User: How does this starting minibinder sit on its target, the RNA polymerase-binding transcription factor DksA from Pseudomonadota?

Target: MVAIDNYIPSESEEYMCEKHLEYFRDKLQNWKEEIISNSKLTLENLQEKNSFPDDTDRASNETDRSIELRARDRQRKLISKIDKALKSIEDGEYGYCEETGDPIGLARLEARPTATLSVEAQERHERNEKIYRFK

Starting design: SKERQVRDLAAVFREDLRDARDNLIDDLRHVGGLSEKHIRKLVSQFMEAAAKALAKFIRLLKRVFQ

Expert: The binder, two helices joined by a loop, has no reliable placement on DksA. All structures and binding effects here are model predictions, so experiments might show something different.

User: What does R7K, in the binder's first helix, do?

Expert: It is expected to hurt. Lysine keeps the positive charge but replaces arginine's broad guanidinium group with a compact amine. Neither version docks reliably, so contacts cannot explain the difference. The start remains the incumbent, the best design so far.

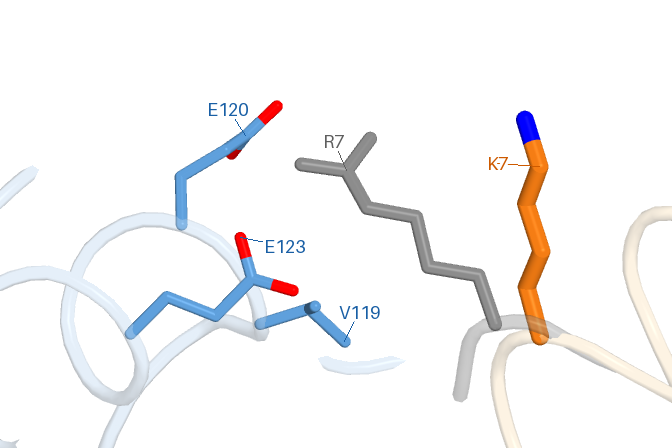
R7K is shown near target V119, E120 and E123, with the old side chain gray, the new one orange and target residues blue. The close-ups each come from a single predicted structure, whose polar contacts are dashed; some don't hold up in repeat predictions, and the text doesn't count them.

User: What about D16L, further along that helix?

Expert: This mutation is also expected to hurt. It trades a short acid for a branched hydrocarbon, and the binder still finds no definite site.

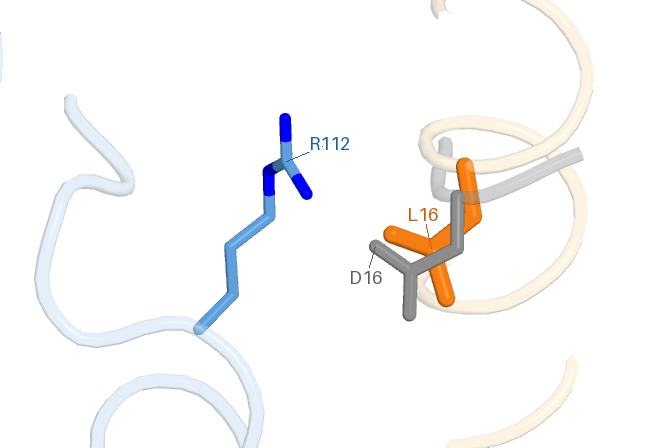
D16L is shown with target R112.

User: And D16W?

Expert: Tryptophan is expected to hurt too. Its large aromatic ring leaves the placement unresolved, so neither hydrophobic replacement is kept.

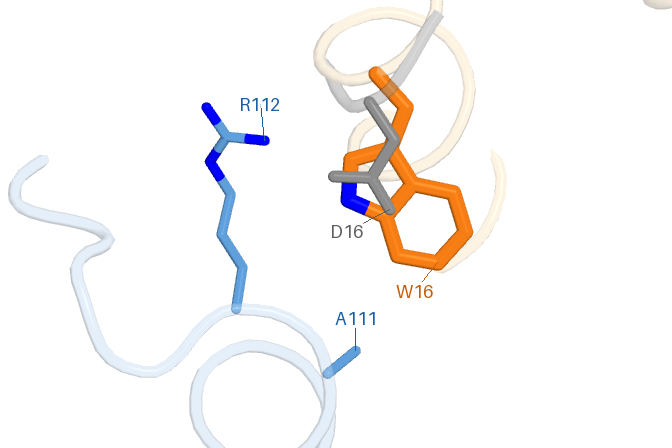
D16W is shown with target A111 and R112.

User: What happens when R7E reverses the charge at binder position 7?

Expert: The reversal is expected to hurt. With no dependable docking before or after, the setback cannot be traced to a particular contact.

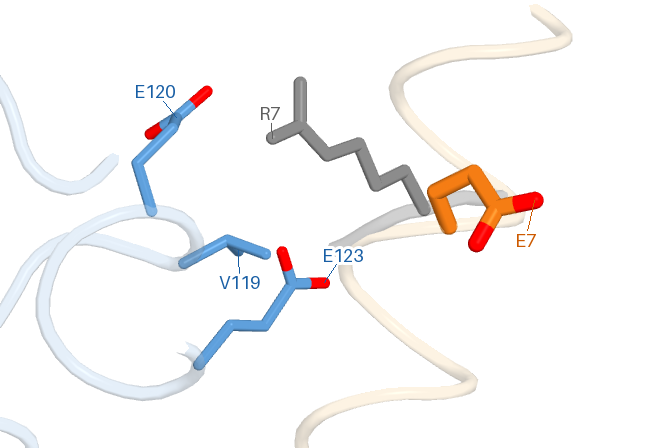
R7E appears beside target V119, E120 and E123.

User: How does R7Y compare with the incumbent?

Expert: It is expected to hurt, and the neutral aromatic side chain brings no settled placement. Lysine, glutamate and tyrosine all trail arginine, suggesting that both its shape and its charge matter.

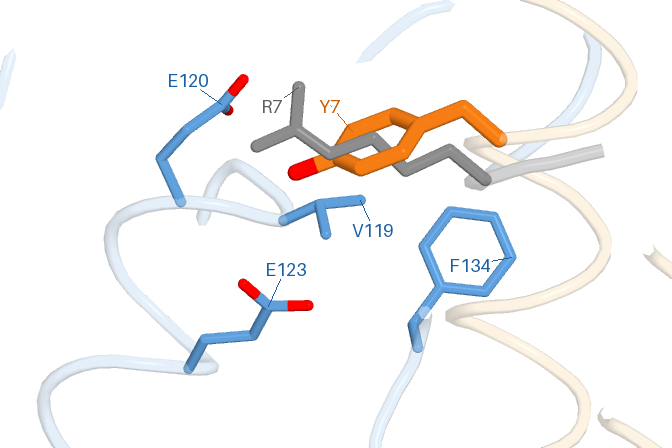
R7Y appears beside target V119, E120, E123 and F134.

User: What does H38Q do in the second helix?

Expert: It is expected to help greatly, and this candidate becomes the incumbent. The binder now adopts a defined position, with its first helix pairing against charged target residues. Glutamine replaces a ring with a flexible amide that can donate and accept hydrogen bonds. However, Q38 has no consistent target partner in this candidate, so its contacts do not explain the gain.

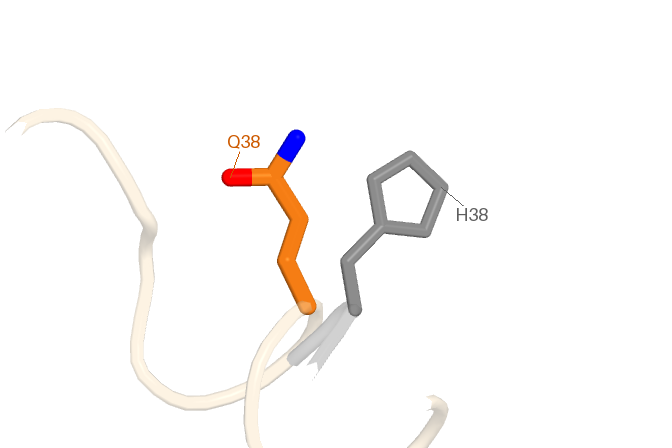
H38Q is shown with no target residue close enough to be drawn.

User: With Q38 carried forward, what about D27L in the first helix?

Expert: Leucine there is expected to hurt. Binder D27 forms salt bridges with target R70 and R74, whereas L27 makes no lasting contact. A backbone hydrogen bond between binder N23 and target R74 also disappears. These losses may contribute, as may placing a sizeable hydrophobic group near two arginines.

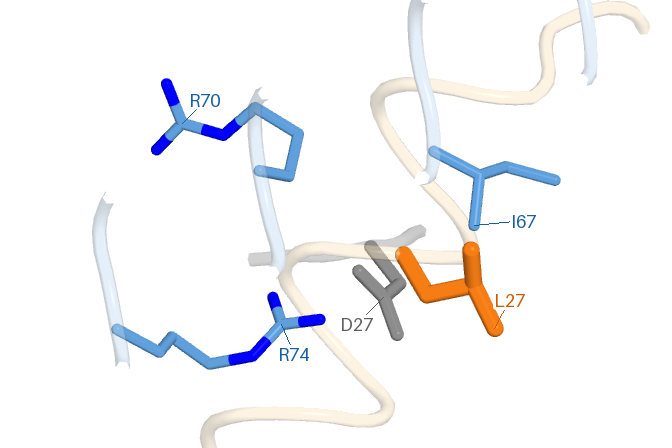
D27L is drawn with target I67, R70 and R74.

User: And N23D, about one helical turn earlier?

Expert: It is expected to make little difference, so N23 stays. The asparagine rests against target R74 and hydrogen-bonds to it, including through the backbone. Aspartate keeps only the packing and forms no salt bridge despite its charge. Elsewhere, binder L54 gains packing against target F134, which may offset the lost bonds.

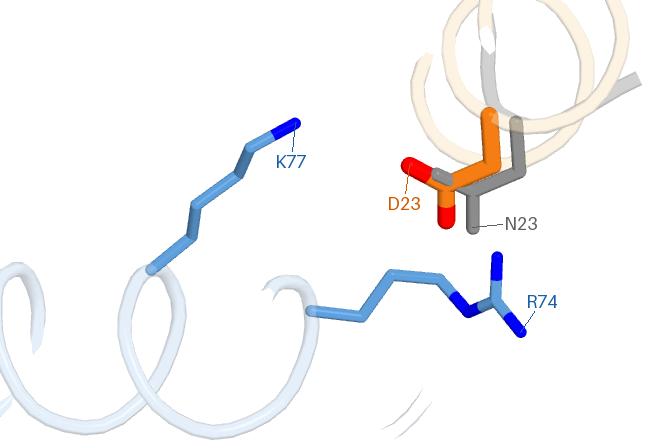
N23D is drawn with target R74 and K77.

User: How does R18E, midway along the first helix, fare?

Expert: It is expected to hurt badly. Binder R18 lies against target E126 and F134 and forms a salt bridge with E129. With glutamate, the binder loses its defined position, plausibly because an acid now faces an acidic patch.

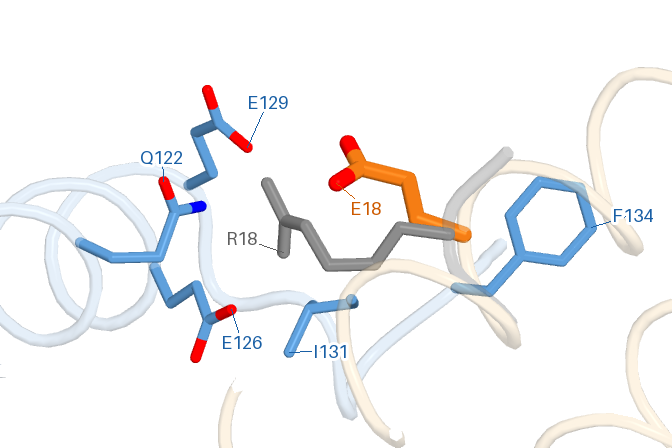
R18E is shown among target Q122, E126, E129, I131 and F134.

User: What comes of D27W?

Expert: This mutation is expected to hurt severely. It removes the acid that pairs with target R70 and R74, and the docking becomes uncertain. The bulky ring may be hard to accommodate there.

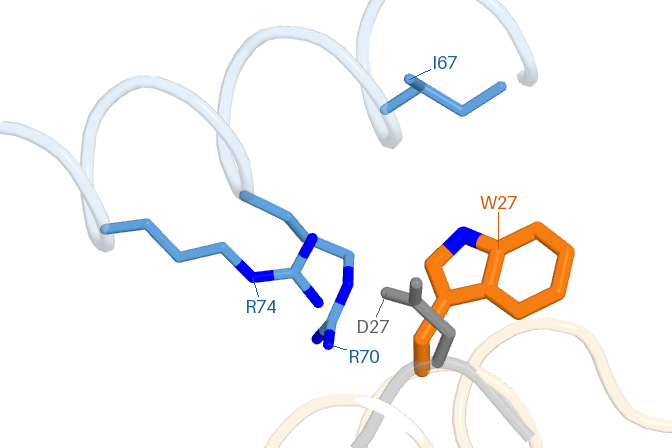
D27W is laid onto the earlier design's pose, with target I67, R70 and R74.

User: Suppose a candidate combines R7K, H30N and M47F?

Expert: Together they are expected to hurt greatly. In the incumbent's first helix, R7 touches target V119 and E120 and forms salt bridges with E120 and E123, while binder H30 hydrogen-bonds to target S66 and leans on R70. Binder M47, in the second helix, meets target Y132 and F134. With a different cation, a small amide and a rigid ring in those places, no reliable arrangement remains. The blame cannot be divided, though R7K alone is also unfavorable in the starting design.

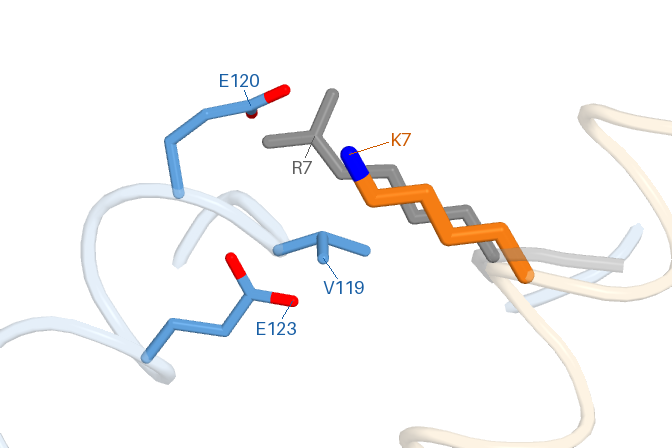
R7K is shown with target V119, E120 and E123.

User: What about a polar side chain at position 27, with D27Q?

Expert: Glutamine is expected to hurt a great deal, leaving the binder without a clear placement. It is longer than aspartate and lacks the charge that pairs with target R70 and R74. Polarity alone apparently does not suffice.

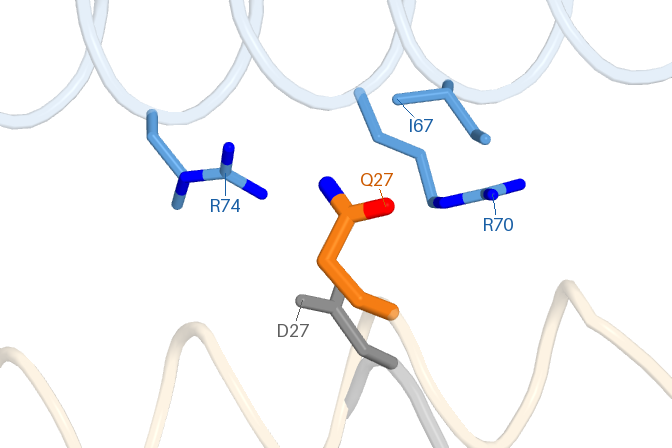
D27Q is shown with target I67, R70 and R74.

User: How do V12A, D27A and L54F do together?

Expert: The combination is expected to help greatly, and all three mutations pass into the new incumbent. In the first helix, V12 touches target R108, A111 and R112, while the smaller A12 touches only R112. Binder A27 gives up the salt bridges to target R70 and R74 and has no regular partner. In the second helix, L54 only grazes target F134, and F54 makes no persistent contact.

The binder also shifts. Its Q5 and L9 now settle against target A107, and its R18 gains a salt bridge to target E126. Binder R7 loses its packing with target V119, as does binder R14 with target E126 and F134. Smaller side chains may let the helix seat better, but no mutation can be credited individually. The D27 salt bridges are evidently dispensable in this combination.

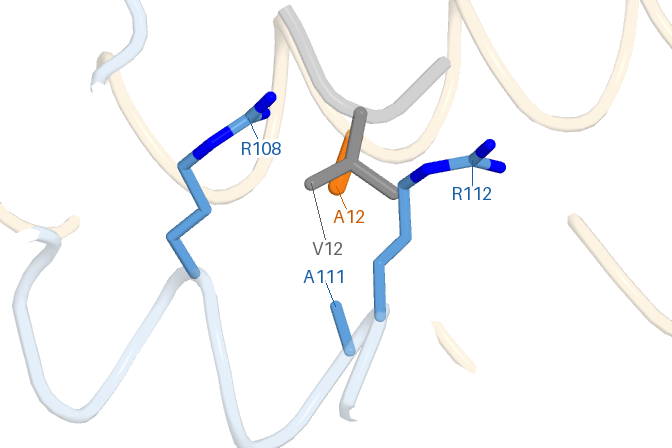
V12A appears with target R108, A111 and R112.

User: On that incumbent, what does L34F do in the binder's loop?

Expert: It is expected to hurt badly. L34 makes a hydrophobic contact with target I67, and with phenylalanine the binder no longer docks dependably. The larger, flatter ring may fit poorly where a branched chain sits.

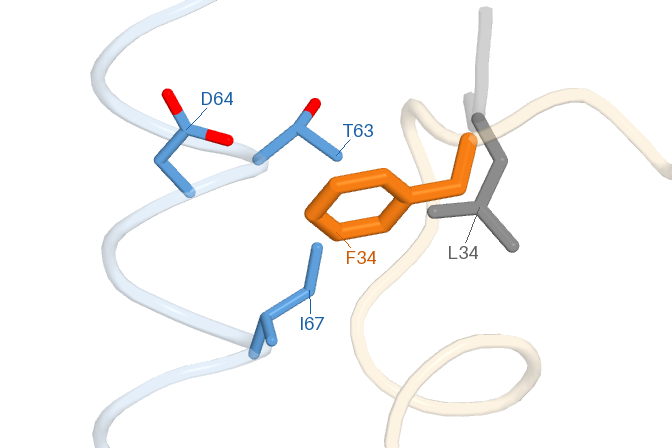
L34F is laid onto the earlier design's pose, with target T63, D64 and I67.

User: What about R4Y, R18E and N23K, all in the first helix?

Expert: This set is expected to hurt severely, and the placement becomes unresolved. Binder R4 has no stable partner, but R18 forms salt bridges with target E126 and E129, and binder N23 touches and hydrogen-bonds to target R74. E18 and K23 would each face like charges. R18E alone is very damaging in the previous incumbent, so it could be enough here.

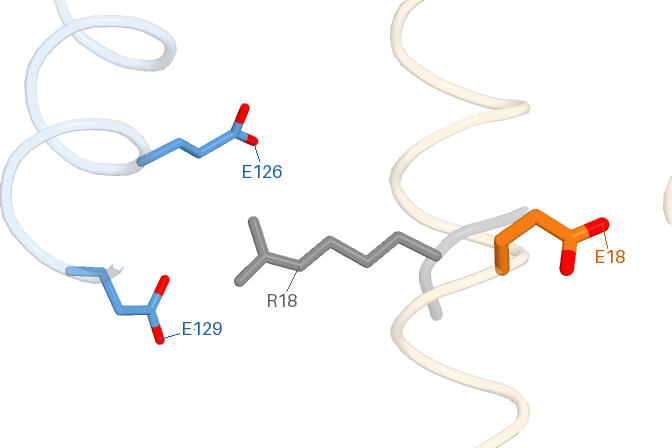
R18E is laid onto the earlier design's pose, with target E126 and E129.

User: And D8L, early in that helix?

Expert: Leucine is expected to hurt greatly here. Binder D8 nestles against target R108 and V119, while the L8 candidate has no settled position. A short acid may suit the neighboring arginine better than a hydrocarbon does, even without a salt bridge.

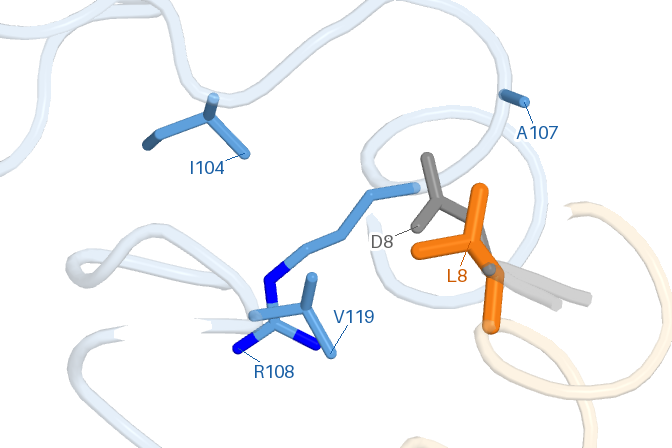
D8L is drawn with target I104, A107, R108 and V119.

User: Which design comes out best overall?

Expert: It carries V12A, D27A, H38Q and L54F, and is predicted to be far better than the start, with a well-defined interface.

Final design: SKERQVRDLAAAFREDLRDARDNLIDALRHVGGLSEKQIRKLVSQFMEAAAKAFAKFIRLLKRVFQ

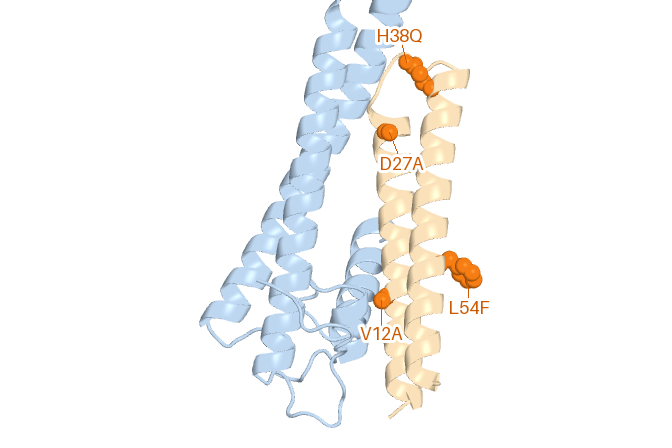
The whole final complex shows the target in pale blue, the binder in pale orange and the side chains that differ from the start as orange spheres.

User: What does this target want from a binder?

Expert: The predictions favor a first helix whose charges complement successive patches of DksA. Binder R7, R14 and R18 meet the target's acidic stretch of E120, E123, E126 and E129. Binder E15, D16 and D19 gather around target R112, with E15 also reaching R108. Binder D26 pairs with target R70 and R74, flanked by binder N23 on R74 and H30 on R70.

Packing supports these charges. Binder Q5 and L9 cover target A107, binder D8 and A11 meet target V119, and binder V31, L34 and L42 surround target I67. In this final arrangement, binder Q38's amide hydrogen-bonds to target S60 and D64. Binder K56, L60 and R63 engage the region around target E110 and A111.

The predictions favor keeping arginine at binder positions 7 and 18, aspartate at 8 and 16, leucine at 34 and glutamine at 38. Alanines at 12 and 27 are supported only together with F54. They disfavor reversing the charge at 7 or 18, hydrophobic replacements at 8 or 16, phenylalanine at 34, and leucine, glutamine or tryptophan at 27.